The target was a protein annotated as arylsulfate sulfotransferase, or possibly one domain of it. Its site combined a helical face, rich in charged side chains, with neighbouring loops and a strand near the N-terminus. The binder was an antibody Fv. All structures and outcomes here were computed, so the effects on binding, however plausible, remain predictions.

Target sequence: MQKRSLSIAGHRTSIALEPEFWAGLEAIAAERRLSLASLVREIDETRTVQNLSSALRLFVLAFYRDQRIG

Starting design: VH: QVHLVQSGAEVKEPGSSVTVSCKASGGTSNSKVTSWVRQAPGQGLEWMGGISSSIGTATSAQRFQGRVTFTADESTTTVYMDLSSLRSDDTAVYYCARLGYDDDDDDDSSSSMYMESWGQGTLVTVSS VL: EIVMTQSPATLSLSSGERATLSCRASRSVGSILAWYQQKPGQAPRLLIYDASKRATGFSARFAGSGSGTEFTLTISSLQSEDSAIYYCQQYYDKPGKTFGQGTKVEIK

Folding the sequences together gives this model.
Amino acid sequence: MQKRSLSIAGHRTSIALEPEFWAGLEAIAAERRLSLASLVREIDETRTVQNLSSALRLFVLAFYRDQRIG
Amino acid sequence: QVHLVQSGAEVKEPGSSVTVSCKASGGTSNSKVTSWVRQAPGQGLEWMGGISSSIGTATSAQRFQGRVTFTADESTTTVYMDLSSLRSDDTAVYYCARLGYDDDDDDDSSSSMYMESWGQGTLVTVSS
Amino acid sequence: EIVMTQSPATLSLSSGERATLSCRASRSVGSILAWYQQKPGQAPRLLIYDASKRATGFSARFAGSGSGTEFTLTISSLQSEDSAIYYCQQYYDKPGKTFGQGTKVEIK
């Protein structure tokens, strides 16, 4: 687990994700021309699950699954 | 300030679908998240859901799941709400609203996103 | 779902009086609460965010307070242009957001 502090909805939030998920989020943010904080904020605002770390992992999974399948 | 312009009023038959558009122009906004809120005649405000046009993710209020779909077209700065299986109690004014957040908060208690700018509203009437 | 309850339903006051509007949440929302003003035939307009921060374009006569489950909007010297319906809204819950049913403010 790797912890990072981000300003999410104006709060300094500590988020713990495996390094592979942080790398995935950074790559997606770069591709979409967003800061990491902006990407996480927009995932947080439109999430359908209560847990933010889970929402982030699911977002990364869906992004790469959709690229592979099509 | 972002200016939101919605599509015109619609009259629909029960069982049909409606699409309401919301085009953003001018001004600045620190988010690309749009919420949708409706208001039945003489009633209060009801949140329907929202969409991020930057990343394409959407959420909806549980009571509309299965009937509402949100989409976005970044090339035209427009978001859409599709509501299907219309019934008479869907008669309402439908609003889009662009969310904002407080970016200047190193010392402050932070805010989540609130409905900073609102479209003019779209009346959808479901006739019998 | 977090239920928002506003009181009173209607507040009829004379010009210059102090209006006090209440909003109660069924569960704590911290300070993640907004107030919106809606005049007849118009869209809602953001008035207060984060329970107490005033949106651009509103007079200091408008003040929000409270946290947790109890919130108040105060209009310190009521003017004719303040006649409107006022809605509170929690945006703490994700994905859910909910509005109170509104308080109508009238000038006698």
């Amino acid at each position: 687990m790797q912890k990072r502090s981000l300003s999410i909805a104006g709060h300094r939030t500590s988020i713990a994700l495996e390094p592979e998920f942080w790398a995935g989020l950074e790559a997606i943010a770069a591709e979409r021309r967003l800061s990491l904080a902006s990407l996480v904020r927009e995932i947080d605002e439109t999430r359908t699950v209560q847990n933010l770390s889970s929402a982030l992992r699911l977002f990364v999974l869906a992004f790469y699954r959709d690229q592979r399948i099509g | 300030q972002v200016h939101l312009v919605q599509s015109g009023a619609e009259v629909k038959e029960p069982g049909s679908s409606v699409t309401v558009s919301c085009k953003a122009s001018g001004g600045t906004s620190n988010s690309k998240v749009t919420s949708w809120v409706r208001q039945a005649p003489g009633q209060g405000l009801e949140w329907m859901g929202g969409i991020s046009s930057s990343i394409g993710t959407a959420t909806s209020a549980q009571r509309f799941q299965g009937r509402v779909t949100f989409t976005a077209d970044e090339s035209t700065t427009t978001v859409y709400m599709d509501l299907s299986s219309l019934r008479s109690d869907d008669t309402a004014v439908y609003y889009c609203a662009r969310l904002g957040y407080d970016d200047d908060d190193d010392d402050d208690s932070s805010s989540s996103m609130y409905m900073e700018s609102w479209g003019q509203g779209t009346l959808v009437t479901v006739s019998s | 779902e977090i239920v928002m309850t506003q009181s009173p339903a209607t507040l009829s006051l004379s010009s210059g009086e102090r209006a006090t509007l209440s909003c109660r949440a069924s569960r704590s929302v911290g300070s993640i609460l907004a107030w919106y003003q809606q005049k007849p035939g118009q869209a809602p307009r953001l008035l207060i965010y984060d329970a107490s921060k005033r949106a651009t374009g509103f007079s200091a006569r408008f003040a929000g307070s409270g946290s947790g489950t109890e919130f108040t909007l105060t209009i310190s010297s009521l003017q004719s242009e303040d006649s409107a319906i006022y809605y509170c809204q929690q945006y703490y819950d994700k994905p859910g957001k909910t509005f109170g049913q509104g308080t109508k403010v009238e000038i006698k």

Binder residues carry H: for the heavy chain or L: for the light chain, while target residues have no prefix. Numbering is sequential along each chain and follows no antibody scheme.

## Design 1: H:S110Y and L:I32V

H:S110, in CDR-H3, lay against G10 and hydrogen-bonded to the backbone of H11, while L:I32 had no steady contact. Changing both was predicted to be harmless but no real help, and the start remained the running best. The tyrosine reached I8, V40 and R41 and hydrogen-bonded to D44 and the S7 backbone, and the valine met A9. Hydrogen bonds from H:K32 to E42 and H:Y101 to R41 disappeared, perhaps cancelling the gains.

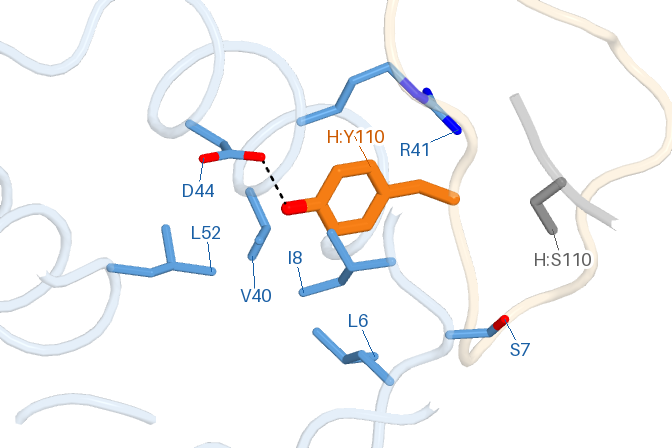
H:S110Y near I8, V40, R41 and D44, with the old binder laid onto the new pose, the old side chain gray, the new one orange and target residues blue. Each close-up shows one of several predicted models, with close polar atoms joined by dashes; some don't hold up in repeat predictions, and the text doesn't count them.

## Design 2: H:S31Y, H:S112D and L:K94G

H:S31 only grazed E42, as H:S112 did A9, whereas L:K94 formed salt bridges with D44 and E45. The design scored far below the running best. It could not be placed reliably on the target, so its contacts were unknown, though losing the lysine's charge was a plausible cost.

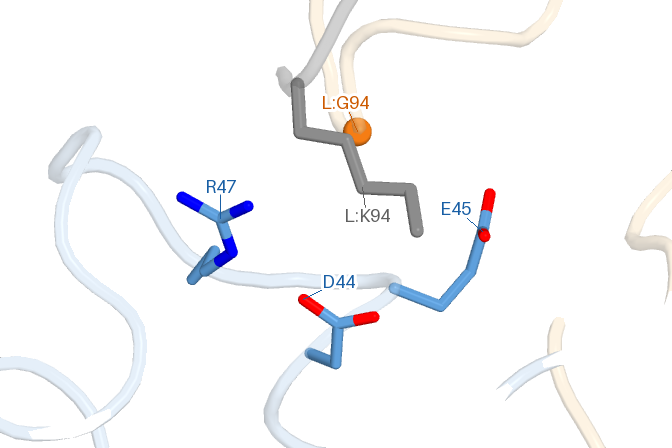
L:K94G beside D44, E45 and R47, with the variant laid onto the earlier pose.

## Design 3: H:T57I, H:S111A and L:K97E

H:T57 hydrogen-bonded to T46 and rested on F59, H:S111 shared a backbone hydrogen bond with A9, and L:K97 paired with E45. Replacing all three was predicted to be very harmful. No dependable complex emerged. A glutamate facing E45 would turn attraction into repulsion, but the changes could not be judged separately.

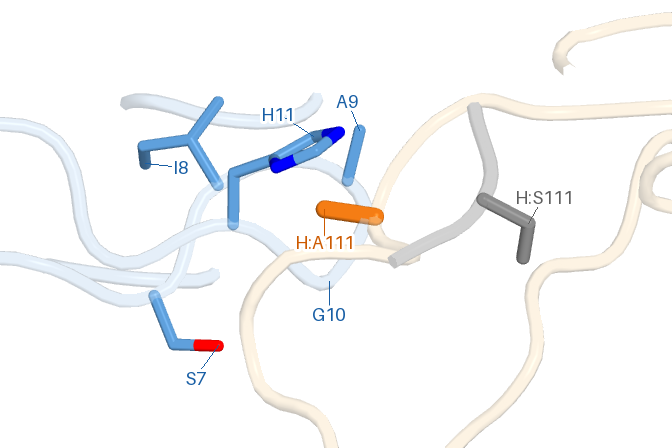
H:S111A near S7 to H11, with the variant laid onto the earlier pose.

## Design 4: H:S31D and L:K94G

H:S31, at the fringe of E42, became aspartate, and L:K94, the partner of D44 and E45, became glycine. This pair ranked lower than the running best. The aspartate sat close to the like-charged E42, and the glycine could not replace the salt bridges. Both probably suited this acidic helix poorly.

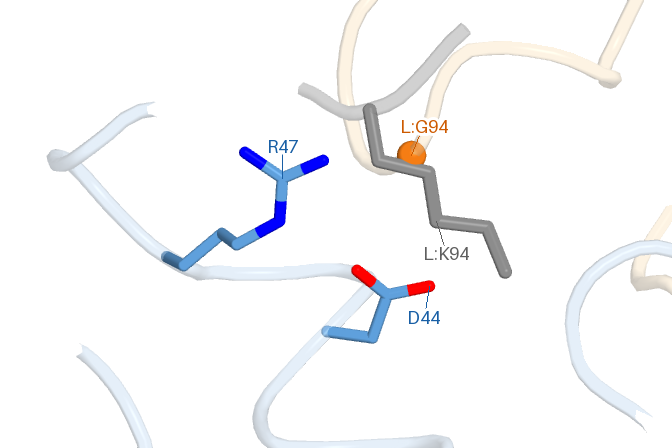
L:K94G near D44 and R47, with the old binder laid onto the new pose.

## Design 5: H:S54D, H:I55L and H:Y101E

H:S54 hydrogen-bonded to E42 and, through its backbone, to R32. H:I55 nestled among L39, E42, I43 and F59, and H:Y101 lay against R41 and hydrogen-bonded to it. The changes were predicted to be harmful. The aspartate brought negative charge near E42, the leucine lost I43, and the glutamate scarcely reached R41 despite its complementary charge. Any of these could have contributed.

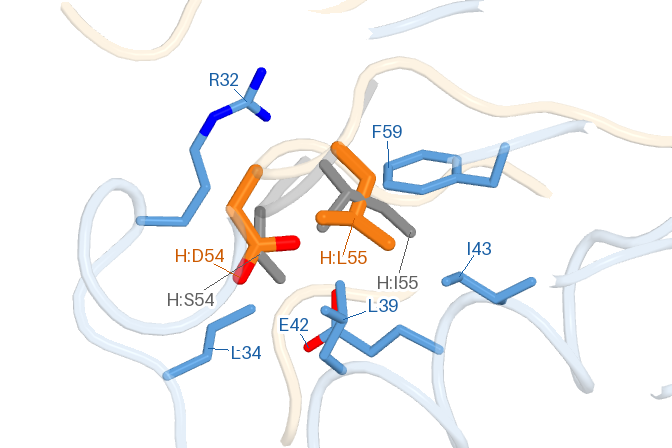
H:I55L and H:S54D among R32, L39, E42, I43 and F59.

## Design 6: H:V33R, H:Y101W and L:D93L

H:V33 sat against E42 and E45, H:Y101 engaged R41, and L:D93 had no consistent partner. The variant ranked far lower, and its position on the target was uncertain. Arginine would seem to suit the two glutamates, but it or the tryptophan may have been too bulky.

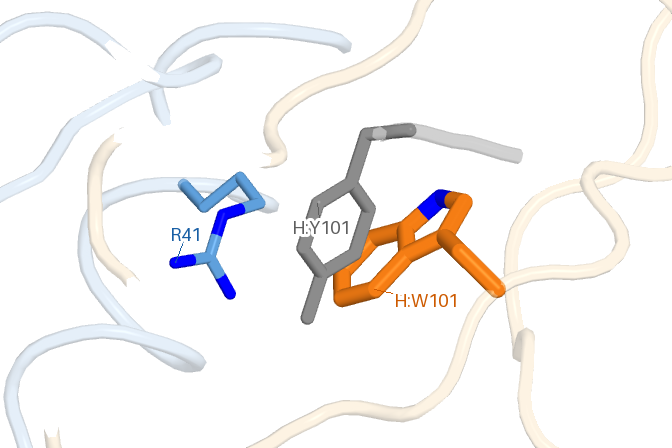
H:Y101W beside R41, with the variant laid onto the earlier pose.

## Design 7: L:P95M

L:P95, in CDR-L3, only brushed R47. Methionine here scored above the start, and this design became the running best. The longer, flexible side chain lay along T48, V49 and Q50, probably burying loop surface beyond the proline's reach. Because the change came alone, the predicted gain belonged to it.

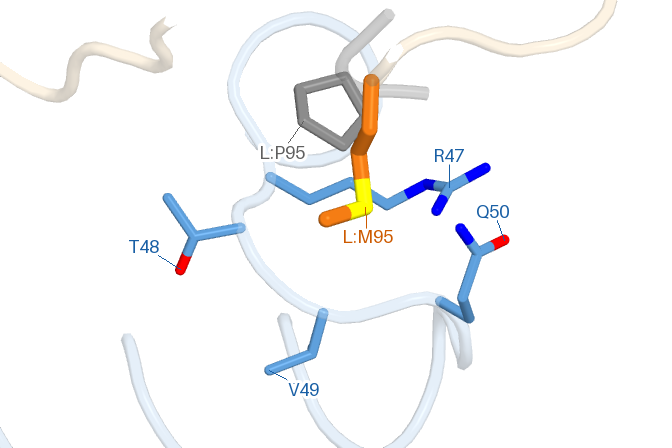
L:P95M beside R47, T48, V49 and Q50.

## Design 8: H:K32I and H:G50E

H:K32 hydrogen-bonded to E42 through its backbone, and H:G50 made only glancing contact with T46. Together the changes were predicted to be strongly harmful. The isoleucine lost that hydrogen bond, while the glutamate pressed against E45, where crowding and repulsion were likely costs.

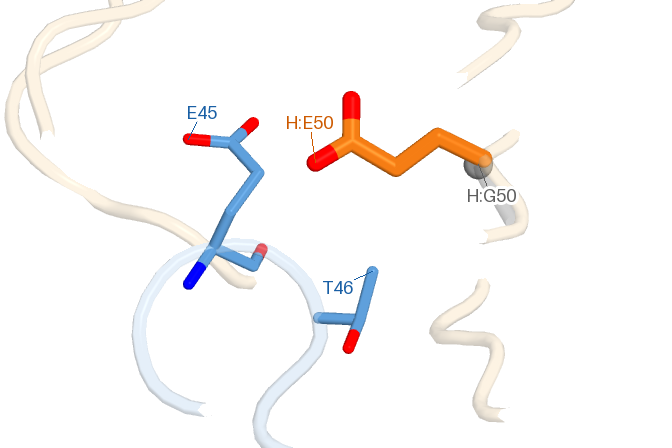
H:G50E next to E45 and T46.

## Design 9: H:T59H, H:M113L and L:G96N

H:T59 touched T46 and hydrogen-bonded to the R47 backbone, H:M113 lay against R41 and E45, and L:G96 had no stable contact. The design ranked higher, so all three changes joined L:P95M in the running best.

The histidine kept T46 but lost the hydrogen bond, and the asparagine still had no steady partner. The leucine retained both neighbours and added a backbone hydrogen bond to E45. Elsewhere, the H:N30 backbone bonded to R41 and H:V33 reached T46. The heavy chain may have seated better on the helix, though no single change could be credited.

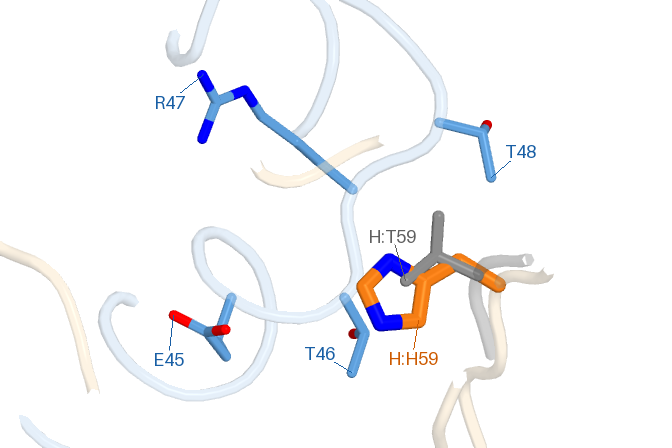
H:T59H near E45, T46, R47 and T48.

## Design 10: H:Y101S and H:D105E

H:Y101 now covered A9 and R41, still hydrogen-bonding to the latter, while H:D105 was barely in reach of G10. The result scored below the running best. The serine kept A9 but lost R41, and the glutamate stayed peripheral. Removing the tyrosine's ring and its far-reaching hydroxyl was the likelier cause.

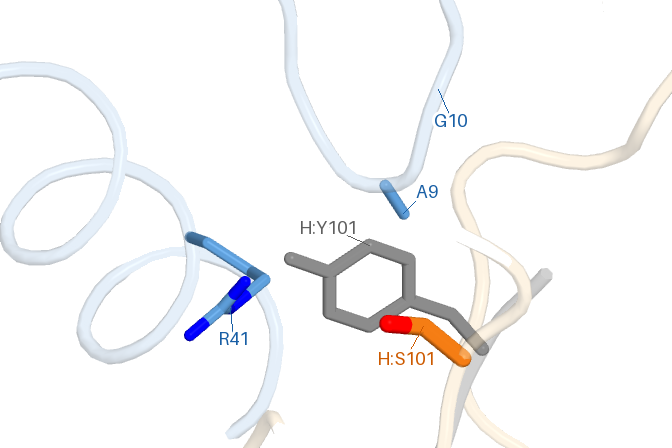
H:Y101S near A9, G10 and R41.

## Design 11: L:K94E

L:K94 formed a salt bridge with D44 but also lay against the like-charged R47. Reversing its charge was predicted to be very harmful. The glutamate did pair with R47, yet it stood close to both D44 and E45. The two acids apparently mattered more than the arginine, consistent with the lower ranks of both designs carrying glycine here.

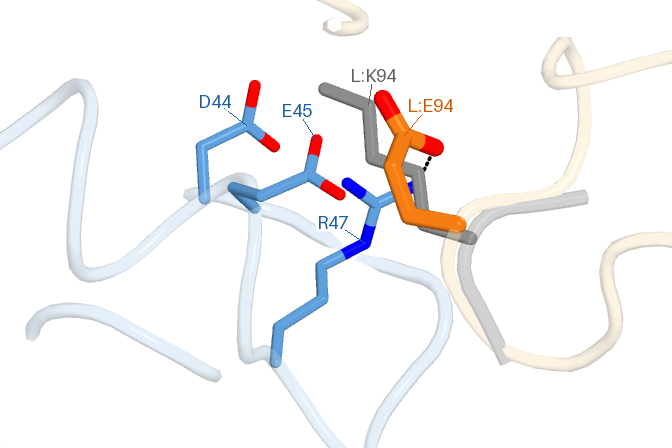
L:K94E among D44, E45 and R47.

## Design 12: H:N30L and H:S111L

The backbone of H:N30 hydrogen-bonded to R41, and H:S111 rested on H11. With leucine at both positions, the design ranked lower. H:L30 lost the bond to R41, while H:L111 added contact with I8. The extra nonpolar contact apparently did not make up for the lost bond, or the bulk disturbed the loop.

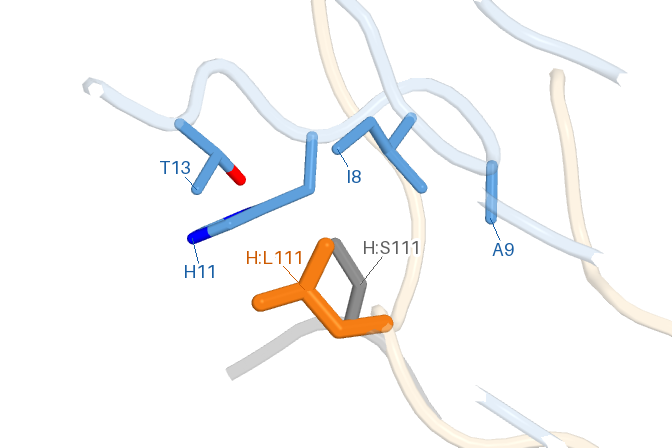
H:S111L near I8, A9, H11 and T13.

## Design 13: H:I55F, H:S110I and L:D93L

H:I55 occupied the largely nonpolar patch at L39, I43 and F59, beside E42. H:S110 and L:D93 only skimmed H11 and Q50, respectively. The design scored far below the running best and gave no trustworthy binding arrangement. Phenylalanine may have overfilled a patch shaped for isoleucine, although the other changes could also have been responsible.

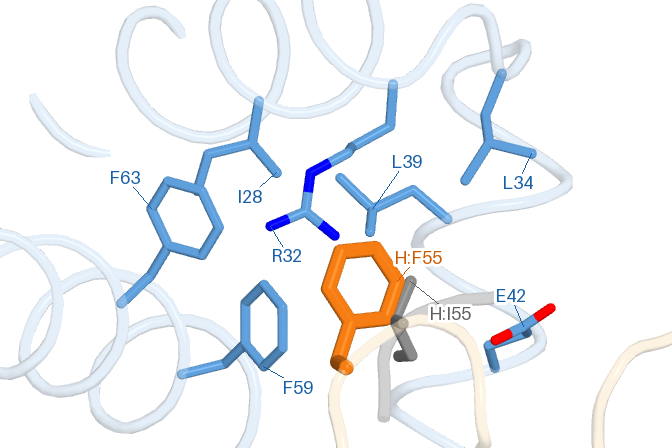
H:I55F near L34, L39, E42, F59 and F63.

## Design 14: H:T57M

H:T57 hydrogen-bonded to T46 and leaned on F59. Methionine left the rank essentially unchanged and was not carried forward. It spread across I43, T46, R47 and F59 without the hydrogen bond, suggesting an even trade of polar bonding for packing.

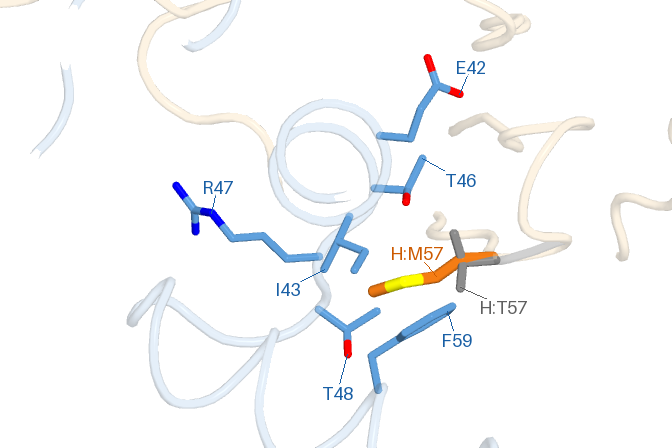
H:T57M near I43, T46, R47 and F59.

## Design 15: H:D107G

H:D107 made only marginal contact with H11. Removing its side chain was predicted to be harmless, with no clear benefit, and the running best stood. Glycine was just as peripheral, so the aspartate probably contributed little.

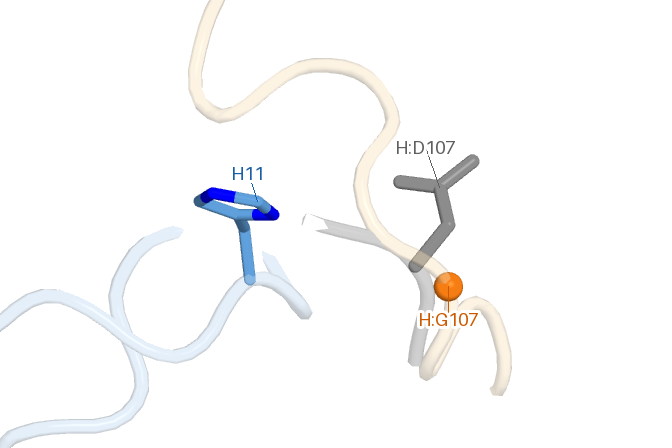
H:D107G near H11.

## Design 16: H:L99H, L:K94H and L:M95Y

H:L99 lay against E45, L:K94 paired with D44, and L:M95 covered T48 to Q50. The combination ranked far lower, and no convincing complex was obtained. Histidine is mostly uncharged at neutral pH and would substitute poorly for lysine, but the new rings at the other positions may also have fitted badly.

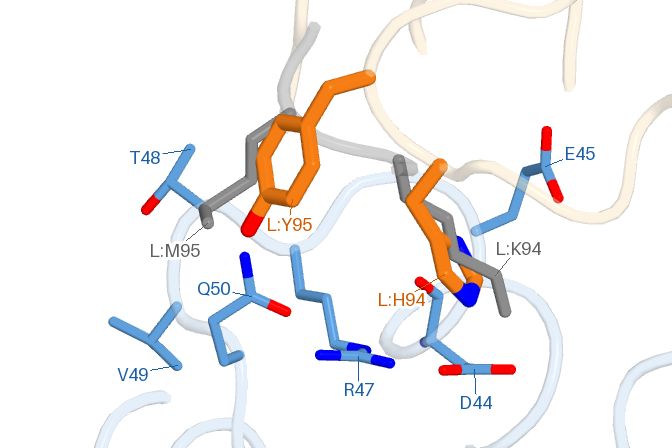
L:K94H and L:M95Y near D44, E45 and R47 to Q50.

## Design 17: H:S54A and H:S111G

H:S54 hydrogen-bonded to E42, and H:S111 lay against H11. Trimming both was predicted to be helpful, and the design became the running best. The alanine sat against E42 and restored the backbone hydrogen bond to R32, while the glycine hardly touched the target. H:S31 gained a hydrogen bond to E42 and H:S109 reached G10, although H:L113 lost its bond to E45. Smaller residues may have let the loops settle, but their separate contributions were unknown.

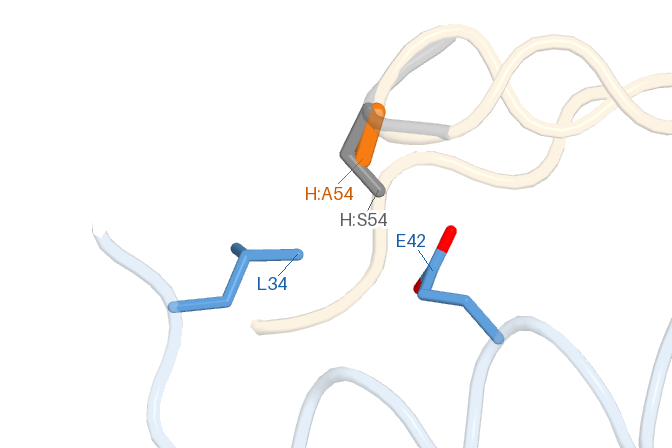
H:S54A near L34 and E42.

## Design 18: H:S52P, H:A54S and H:Y101N

H:S52 hydrogen-bonded to E42, H:A54 touched E42 and bonded to R32, and H:Y101 engaged A9 and R41. This design scored far below the running best, with no reliable placement on the target. Proline lacks serine's hydroxyl and could distort CDR-H2, and asparagine has less reach than tyrosine. Serine at H:54 had been tolerated earlier, making it the least likely cause.

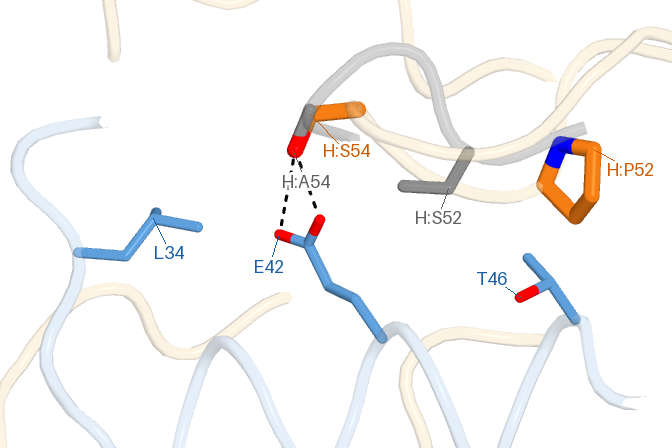
H:A54S and H:S52P near L34, E42 and T46.

## What the target favors

Design 17 was the best overall. It carried H:S54A, H:T59H, H:S111G, H:M113L, L:P95M and L:G96N, ranked far higher than the start, and had a confidently predicted interface.

Final design: VH: QVHLVQSGAEVKEPGSSVTVSCKASGGTSNSKVTSWVRQAPGQGLEWMGGISSAIGTAHSAQRFQGRVTFTADESTTTVYMDLSSLRSDDTAVYYCARLGYDDDDDDDSSGSLYMESWGQGTLVTVSS VL: EIVMTQSPATLSLSSGERATLSCRASRSVGSILAWYQQKPGQAPRLLIYDASKRATGFSARFAGSGSGTEFTLTISSLQSEDSAIYYCQQYYDKMNKTFGQGTKVEIK

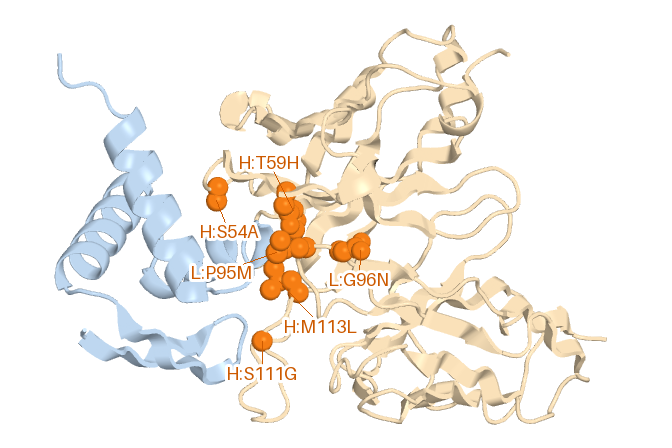
The final complex, with the target pale blue, the binder pale orange and side chains that differ from the start as orange spheres.

The predictions favored a binder that met the acidic helix with hydrogen bonds and positive charge. H:S31, H:S52 and the H:K32 backbone bonded to E42, while lysines at L:94 and L:97 paired with D44 and E45. The case for L:K94 was clearest, since it was tested alone. R41 was engaged by the H:N30 backbone and H:Y101, and every design replacing that tyrosine ranked lower, though always with other changes.

Around these polar contacts, the models favored moderately sized nonpolar side chains: isoleucine at H:55 against L39, I43 and F59, methionine at L:95 along T48 to Q50, and H:V33, H:L99 and H:L113 against the helix. Threonine and methionine served about equally at H:57, and the best design had small residues at H:54 and H:111.

The predictions argued against placing acids near E42, D44 or E45, even to gain a salt bridge with R47, and, less firmly, against adding bulk where the fit was already close.